Researcher: The target is a peptidase S9 prolyl oligopeptidase catalytic domain-containing protein from the Patescibacteria group.

Target sequence: MYALRTRFKNGIVAEFLPPKKKSDKVIILCSGMPSVPAKTDLMEFFAKKNYWVFYPRYRGTWESGGRFLKVSPHKDILEIISQLPRGFKDLWSGKTYKIQPSKIYLLGSSFGGAAALLTSVNNRVTKVVAVSPVVDWRVKSKSEPVDWLCKFVKQAFGGAFRFSMADWNKLKNGKFYNPVSVVKKVNGKKIFIIHAKDDWVVNYKPVKKFTRETNSQLLLLKRGGHLSLSLLQKPQFYKKFKNFIDSK

Starting binder sequence: MKFKRVLIFDENDNTIYFIRKLPDGSLVVRDFSTGKETPFELKADDDLLEFMEDYLESQKVKVSSITFQEQIRADFIYVKLVSGFSLLFVGQA

Predicted complex (target, then binder):
């Protein structure tokens, strides 16, 4: 099955799959950066569990218009949420879809973990599951420091990521697109984080502090490296995901 | 369409290698475990996709899926392997 594609306001393109059986539950996959541009297996996995599944491209990335990091990437997720009940269409067939979501779940990893966590402040977000999320851009990554990452993205991805150096450098200021800046606004009951202690890309220590300060649920693994959302397809992790999603 | 860049990812989509074609036709491999770039001993023809396809066949690597997308801003070919590793070829669109 091929994912469908739609365009929301502000040029935000997203892949999506309808649920296998009728449902008003929504999953939005908040991608890492740089991202693999196809998540068909993961999308199909959740669509078969009767979720609407969206995999957006942030503004200025891949098919999406605009400029990357001109506005905080979590605002792209907010835009999608606001547009679901207003209608969107499959770009191939022209078929229009409209969703009045009963539940909205955000699943984010790495860079996209920040999008999910920041968006959780909005009362329309039911719950967030974040895997290896960035919570504080000011804590330097050993393997992927922000300046190095910028050069790598330009070199490896070229026109797939369109940003100015001024906008990119906002990641360093501690306020722009930075989950620790909204700790006091976060409802930790909405949040489940999975992280490995041996993660060489995103240090677990700021994440442990963030979960303590927000009273969020944390599954801290001894090993696993820099984990991704594909982890949730493994039975033992899907069970933990489902227990959290179904909890009050 | 010709591809000059391929990224190789582990099962968690972490980049483990970045291979790119230099203007002189030689290949450079960046190993993310060391951060070092070294020449690849074999030269690719004009198309890195064909080179990598032949190389994967020679190593009997099994492919589980191929996704192709032509876009105004960026073309890509994404190849998922049975091992859980993947390759992303990035165009210049």
């Amino acid at each position: 099955m091929y994912a469908l594609r739609t365009r929301f306001k502000n040029g935000i393109v997203a892949e999506f799959l309808p649920p296998k059986k009728k449902s008003d539950k929504v999953i939005i996959l908040c991608s890492g950066m740089p991202s693999v541009p196809a998540k068909t297996d993961l999308m199909e996995f959740f669509a078969k569990k009767n979720y609407w599944v969206f995999y957006p491209r942030y503004r200025g990335t891949w098919e999406s218009g605009g400029r990357f990091l001109k506005v905080s990437p979590h605002k792209d997720i907010l835009e999608i949420i606001s547009q679901l009940p207003r209608g969107f269409k499959d770009l191939w067939s022209g078929k229009t879809y409209k969703i009045q979501p009963s539940k909205i779940y955000l699943l984010g990893s790495s860079f996209g973990g920040a999008a999910a966590l920041l968006t959780s402040v909005n009362n329309r977000v039911t719950k967030v599951v974040a895997v290896s999320p960035v919570v504080d851009w000011r804590v330097k990554s050993k393997s992927e420091p922000v300046d190095w990452l910028c050069k790598f993205v330009k070199q490896a991805f070229g026109g797939a990521f369109r940003f100015s150096m001024a906008d990119w450098n906002k990641l360093k200021n501690g306020k722009f697109y930075n989950p620790v800046s909204v700790v006091k606004k976060v409802n930790g009951k909405k949040i489940f984080i999975i992280h490995a202690k041996d993660d060489w890309v995103v240090n677990y220590k700021p994440v442990k502090k963030f979960t303590r300060e927000t009273n969020s649920q944390l599954l801290l693994l001894k090993r696993g490296g820099h984990l991704s959302l594909s982890l949730l397809q493994k039975p033992q992790f899907y069970k933990k995901f489902k227990n959290f999603i179904d909890s009050k | 369409m010709k591809f000059k860049r391929v990224l190789i990812f582990d099962e968690n989509d972490n980049t483990i290698y970045f291979i790119r074609k230099l203007p002189d036709g030689s290949l450079v491999v960046r190993d993310f475990s060391t951060g070092k770039e070294t020449p690849f001993e074999l030269k690719a023809d004009d198309d890195l996709l064909e080179f990598m396809e032949d190389y994967l066949e020679s190593q009997k690597v099994k492919v589980s899926s191929i996704t192709f997308q032509e876009q105004i801003r960026a073309d890509f070919i994404y190849v998922k392997l049975v091992s859980g590793f993947s390759l992303l070829f990035v165009g210049q669109a």

Modeller: All structures and binding changes here are computed predictions, with no measurement to confirm them.

Researcher: Are R5L and Y78M, made together in the binder, neutral as far as binding goes?

Modeller: No, they are predicted to be very detrimental. In the first strand, leucine keeps R5's contact with target A156 but loses its hydrogen bond to the Q155 backbone. In the sixth, Y78 rests against target V36, whereas methionine only grazes that loop. Either loss could matter, and neither substitution is kept.

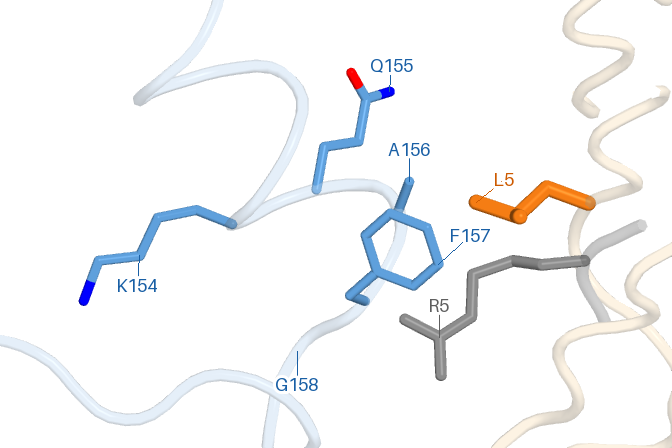
R5L near target Q155 and A156, with the old side chain gray, the new one orange and target residues blue. These views use one predicted model apiece and draw its polar contacts as dashes; the text counts only contacts that most of the models share.

Researcher: What happens to binding when the binder carries L88M?

Modeller: It is expected to stay about level. Leucine, on the seventh strand, touches target P37 and F157. Methionine keeps P37 and trades F157 for V36 and W62, apparently an even exchange within a hydrophobic patch. Leucine stays.

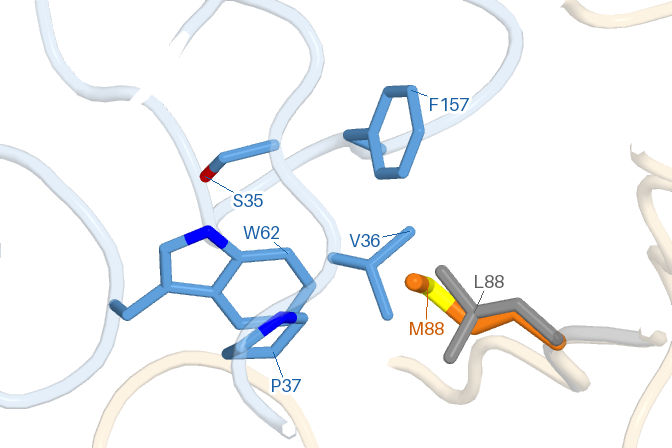
L88M among target V36, P37, W62 and F157.

Researcher: True or false: L88F makes it a weaker binder.

Modeller: True, by prediction. Phenylalanine keeps target F157 and reaches V36 and W62, but gives up P37, while binder R30 loses its hydrogen bond to target Q155. Perhaps a rigid ring fits this patch less easily than a flexible leucine or methionine. It is dropped.

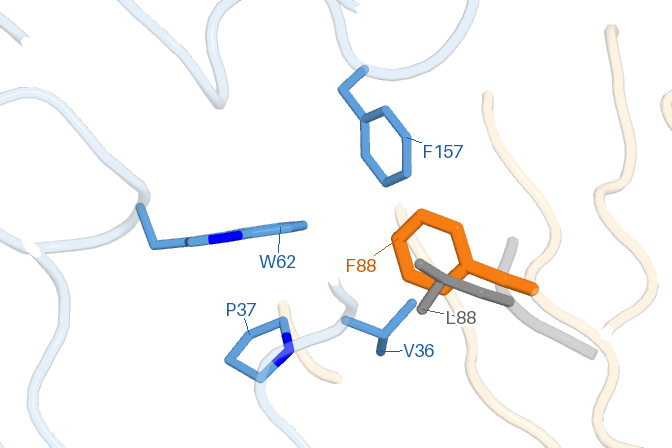
L88F with target V36, P37, W62 and F157.

Researcher: Is Q71I a neutral change?

Modeller: No, it is predicted to be beneficial. Glutamine, on the fifth strand, lies against target E63 without a hydrogen bond. Isoleucine keeps that contact and adds W62, whose indole plausibly suits a nonpolar neighbour. Elsewhere some contacts lapse, but binder F9 gains target F157 and binder N12 gains S228 and S230. This mutant becomes the parent sequence.

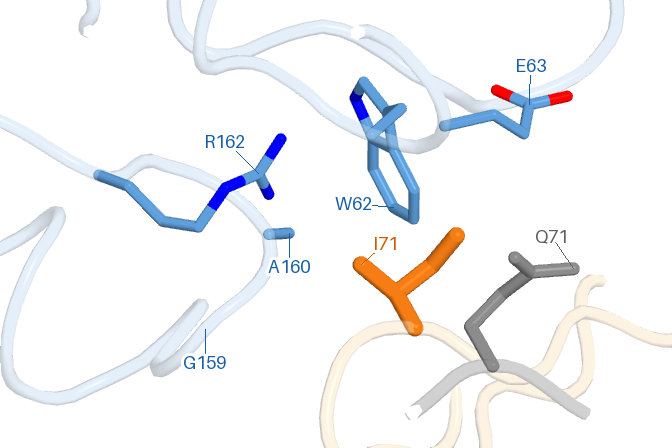
Q71I near target W62 and E63, with the old binder overlaid on the new pose.

Researcher: How does binding respond to Y78L?

Modeller: It is expected to deteriorate. In the current parent sequence, tyrosine spans target V36, P37 and A38, while leucine reaches only V36. The new contacts of binder F9 and N12 also disappear. Since methionine made little contact here too, I infer that this loop is best covered by a broad ring. Tyrosine stays.

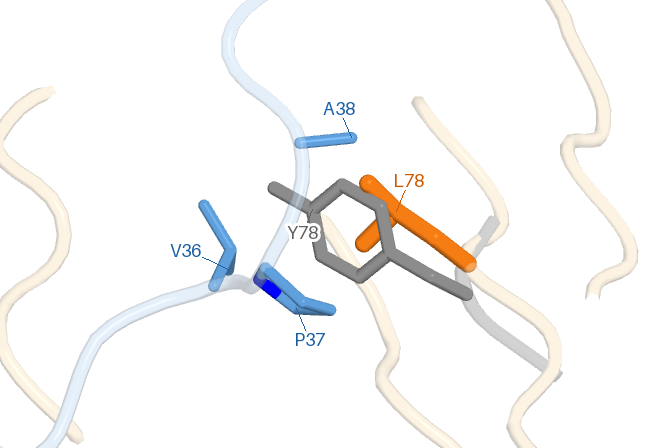
Y78L beside target V36, P37 and A38.

Researcher: True or false: F76Y weakens binding.

Modeller: False, it is predicted to strengthen it. The ring, on the sixth strand, still sits against target W62 and A160, and tyrosine adds hydrogen bonds to the backbone of F157, G159 and A160. Its hydroxyl probably satisfies main-chain groups that phenylalanine cannot, outweighing the loss of binder R30's bond to target Q155. F76Y joins Q71I in the parent sequence.

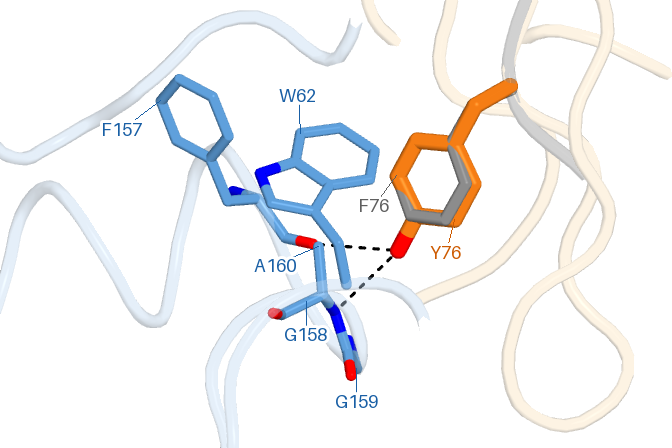
F76Y with target W62 and the stretch from F157 to A160.

Researcher: Is the pair T15I and L56I neutral?

Modeller: No, the prediction is that it is detrimental. Loop residue T15 touches target F152, and isoleucine extends to F157 as well. Helix position 56 has no lasting target contact with either side chain. Meanwhile binder F9 loses target F157, and binder N12 loses L227 and its bond to the S228 backbone. This mutant cannot show which substitution is responsible, and both are dropped.

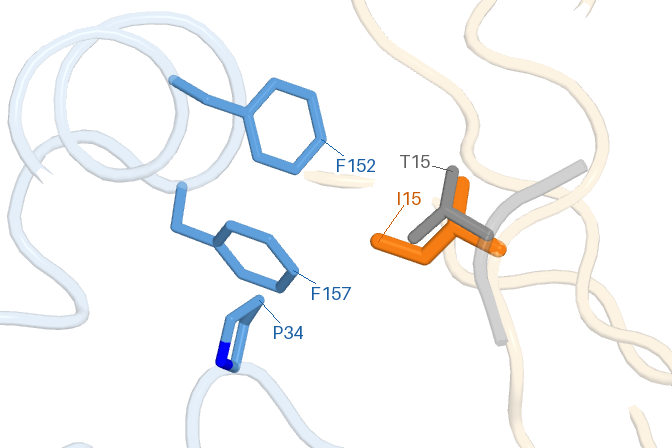
T15I near target P34, F152 and F157.

Researcher: What does T67S do to binding?

Modeller: Modelled binding deteriorates. Threonine, on the fifth strand, touches target A38, and serine, lacking the methyl group, does not. Along the same strand, Q69 loses its hydrogen bond to target E63, and I71 leaves W62 and E63. Threonine's branched side chain may help hold this strand in place, so it stays.

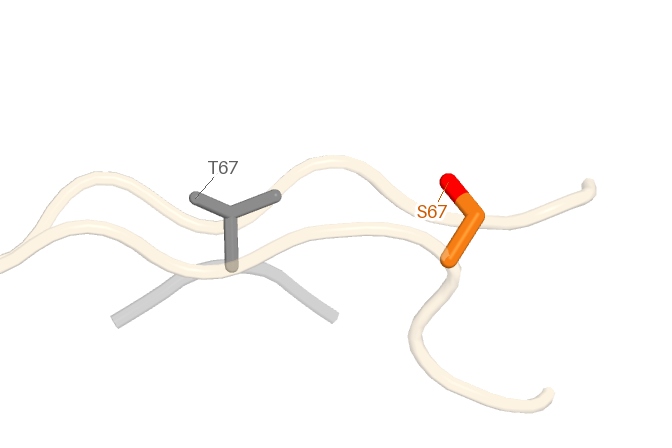
T67S, with the old binder overlaid on the new pose and no target residue near enough to draw.

Researcher: True or false: E11Y gives a weaker binder.

Modeller: False, predicted binding barely shifts. This loop residue hydrogen-bonds to target S230 through its own backbone, which tyrosine does just as glutamate does. The side chain seems to contribute little, and the parent sequence is unchanged.

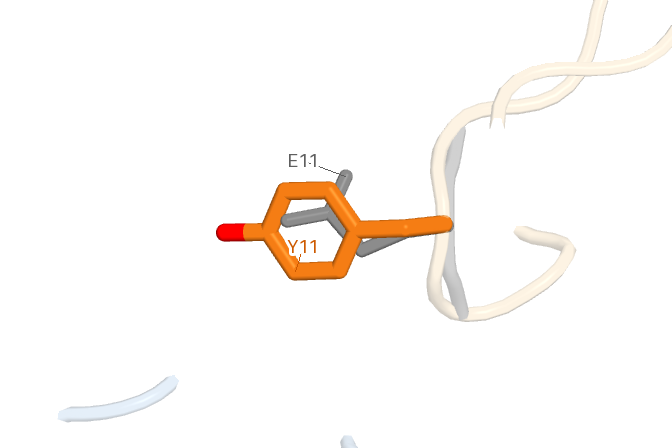
E11Y, with no target residue close enough to show.

Researcher: Is N12Q, next along the loop, neutral?

Modeller: No, it is predicted to be strongly detrimental. Asparagine nestles against target L227 and S228 and hydrogen-bonds to both the backbone and side chain of S228. Glutamine keeps L227 but bonds to S228 only through its own backbone. Binder E11 also loses target S230, and binder T15 loses F152. The extra methylene probably carries the amide past its partners and unsettles the loop. Asparagine stays.

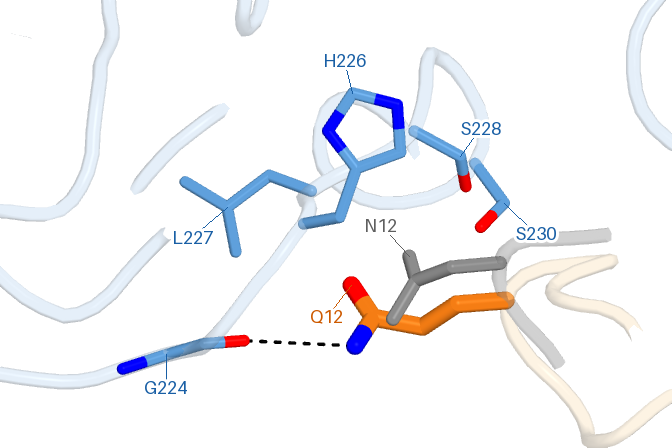
N12Q beside target H226, L227, S228 and S230.

Researcher: What happens to binding with E11S?

Modeller: It is expected to stay level. The backbone bond to target S230 survives again. Acidic, aromatic and small polar side chains all fare alike, which suggests that the main chain does the work here. Glutamate is retained.

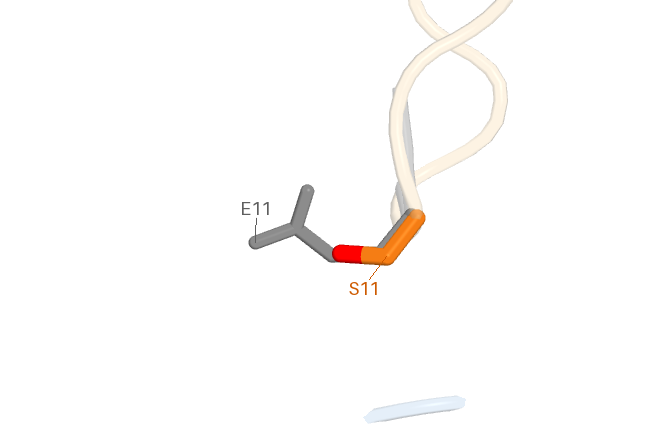
E11S, with no target residue within drawing range.

Researcher: True or false: D13E with Q69W weakens binding.

Modeller: False, the pair is predicted to strengthen it. At loop position 13, either acid forms a salt bridge with target K39. On the fifth strand, tryptophan preserves Q69's hydrogen bond to target E63 while also covering V36, P37, W62 and E63. Binder K80 gains a salt bridge with target D41, though E11's bond to S230 goes. An indole can both donate a hydrogen bond and bury nonpolar surface, which may explain the gain, but neither substitution is tested alone. Both enter the parent sequence.

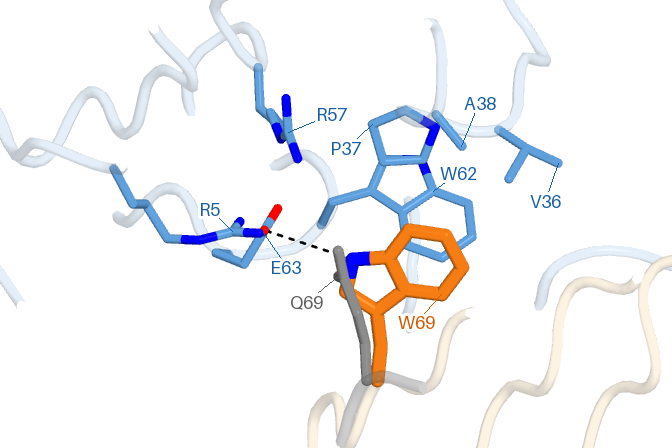
Q69W among target V36, P37, A38, R57, W62 and E63.

Researcher: Is combining T15I and A74W neutral?

Modeller: No, it is predicted to be very detrimental. Position 15 touches target F152 either way. A74, on the sixth strand, has no regular target contact, and tryptophan only brushes E63. The binder settles differently, with its W69 losing target W62, N12 losing its bond to S228, and N14 losing W200. Crowding by the new ring is a possible cause. Neither substitution is kept.

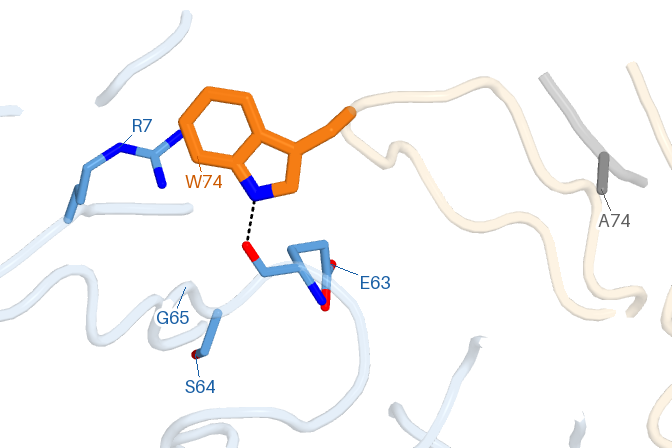
A74W near target E63, S64 and G65, with the old binder overlaid on the new pose.

Researcher: What becomes of binding with V79I?

Modeller: It is expected to deteriorate. Neither side chain at this sixth-strand position holds a contact with the target, yet binder W69 loses its hydrogen bond to target E63. The effect is presumably indirect, and the contacts do not show how it arises. Valine stays.

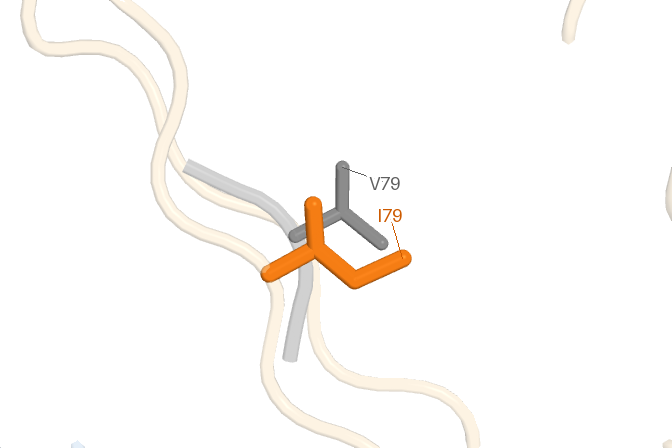
V79I, with no target residue near enough to appear.

Researcher: True or false: A74W with L81F makes a weaker binder.

Modeller: True, much weaker in the prediction. Both sixth-strand positions gain contacts they lacked: W74 meets target W62, A160 and R162, and F81 meets A38. But the binder moves, and its W69 loses target V36, W62 and the bond to E63. The new contacts apparently cost more than they bring, so the pair is dropped.

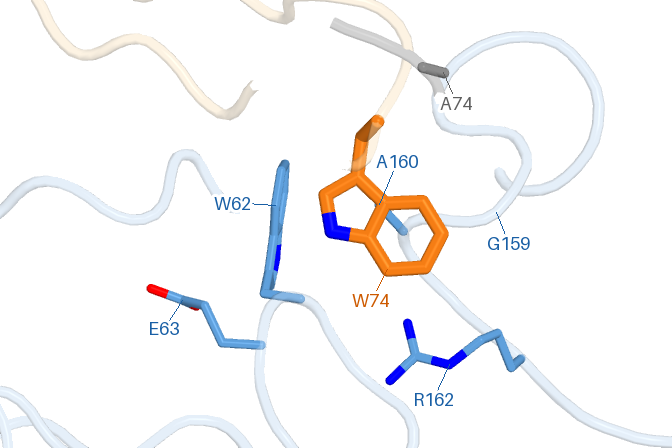
A74W with target W62, E63, A160 and R162.

Researcher: Is A74W neutral on its own?

Modeller: No, predicted binding again falls sharply. Unlike alanine, tryptophan reaches target W62 and A160, but the binder is displaced and its W69 suffers the same losses. So this substitution is enough for a large drop. Every mutant carrying it pulls binder W69 off target W62, suggesting that bulk here is incompatible with the existing fit. Alanine stays.

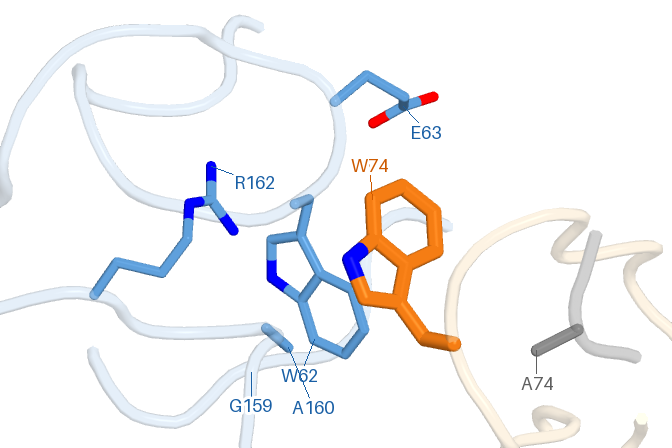
A74W near target W62 and A160, with the old binder overlaid on the new pose.

Researcher: And what happens to binding with T15I alone?

Modeller: It is expected to stay about level. Isoleucine adds target F157 to threonine's contact with F152, while binder N12 loses its bond to target S228, so the effects may cancel. This hints that L56I contributed to the earlier decline, although the parent sequence differed then. Threonine is retained.

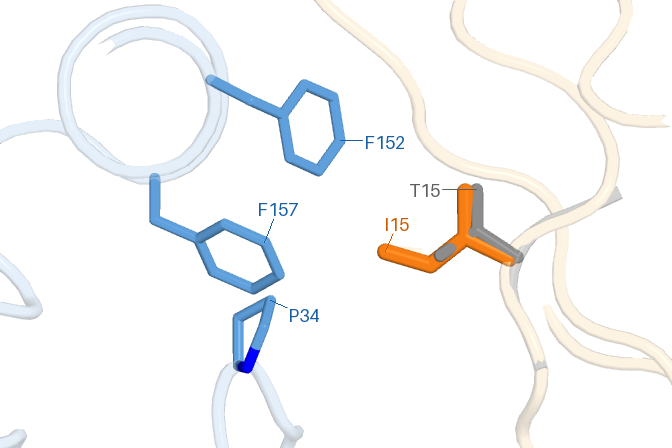
T15I beside target P34, F152 and F157.

Researcher: Which design is best overall?

Modeller: The one carrying D13E, Q69W, Q71I and F76Y. It is predicted to bind far better than the starting design, with a confidently modelled interface.

Final binder sequence: MKFKRVLIFDENENTIYFIRKLPDGSLVVRDFSTGKETPFELKADDDLLEFMEDYLESQKVKVSSITFWEIIRADYIYVKLVSGFSLLFVGQA

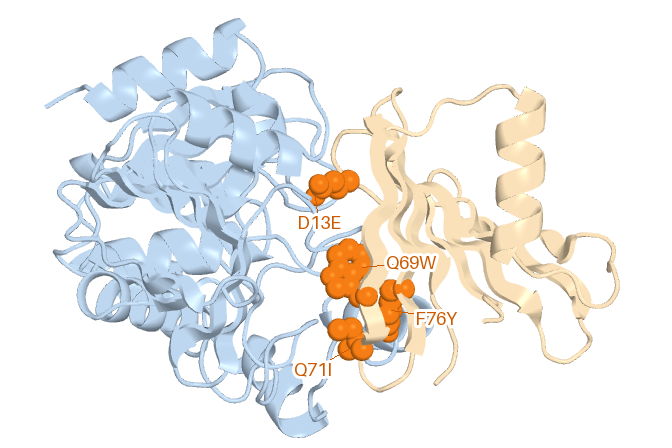
The final complex, with the target pale blue, the binder pale orange and side chains that differ from the start as orange spheres.

Researcher: What does this target want from a binder?

Modeller: The predictions favor nonpolar cover over target V36 to A38 and W62, combined with well-placed hydrogen bonds. That means isoleucine at binder position 71, tyrosine at 78, leucine or methionine at 88, and tyrosine at 76 to bond with the backbone around target G159. Tryptophan at 69, favored together with glutamate at 13, covers the same surface and bonds to target E63.

Binder L7, F9, F18 and F32 supply hydrophobic contacts to the target helix bearing W148, F152, A156 and F157, though their contribution is untested. Among polar contacts, asparagine is favored at binder position 12, facing target S228. The best model also has binder R5 and N14 bonding to the backbone of target Q155 and H226, and binder E13 and K80 pairing with target K39 and D41.

Binder position 11 appears tolerant, and 15 accepts threonine or isoleucine. The predictions disfavor tryptophan at 74, phenylalanine at 88, leucine at 78, and even the conservative N12Q, T67S and V79I. Extra contacts seem to help only when the main existing ones stay in place.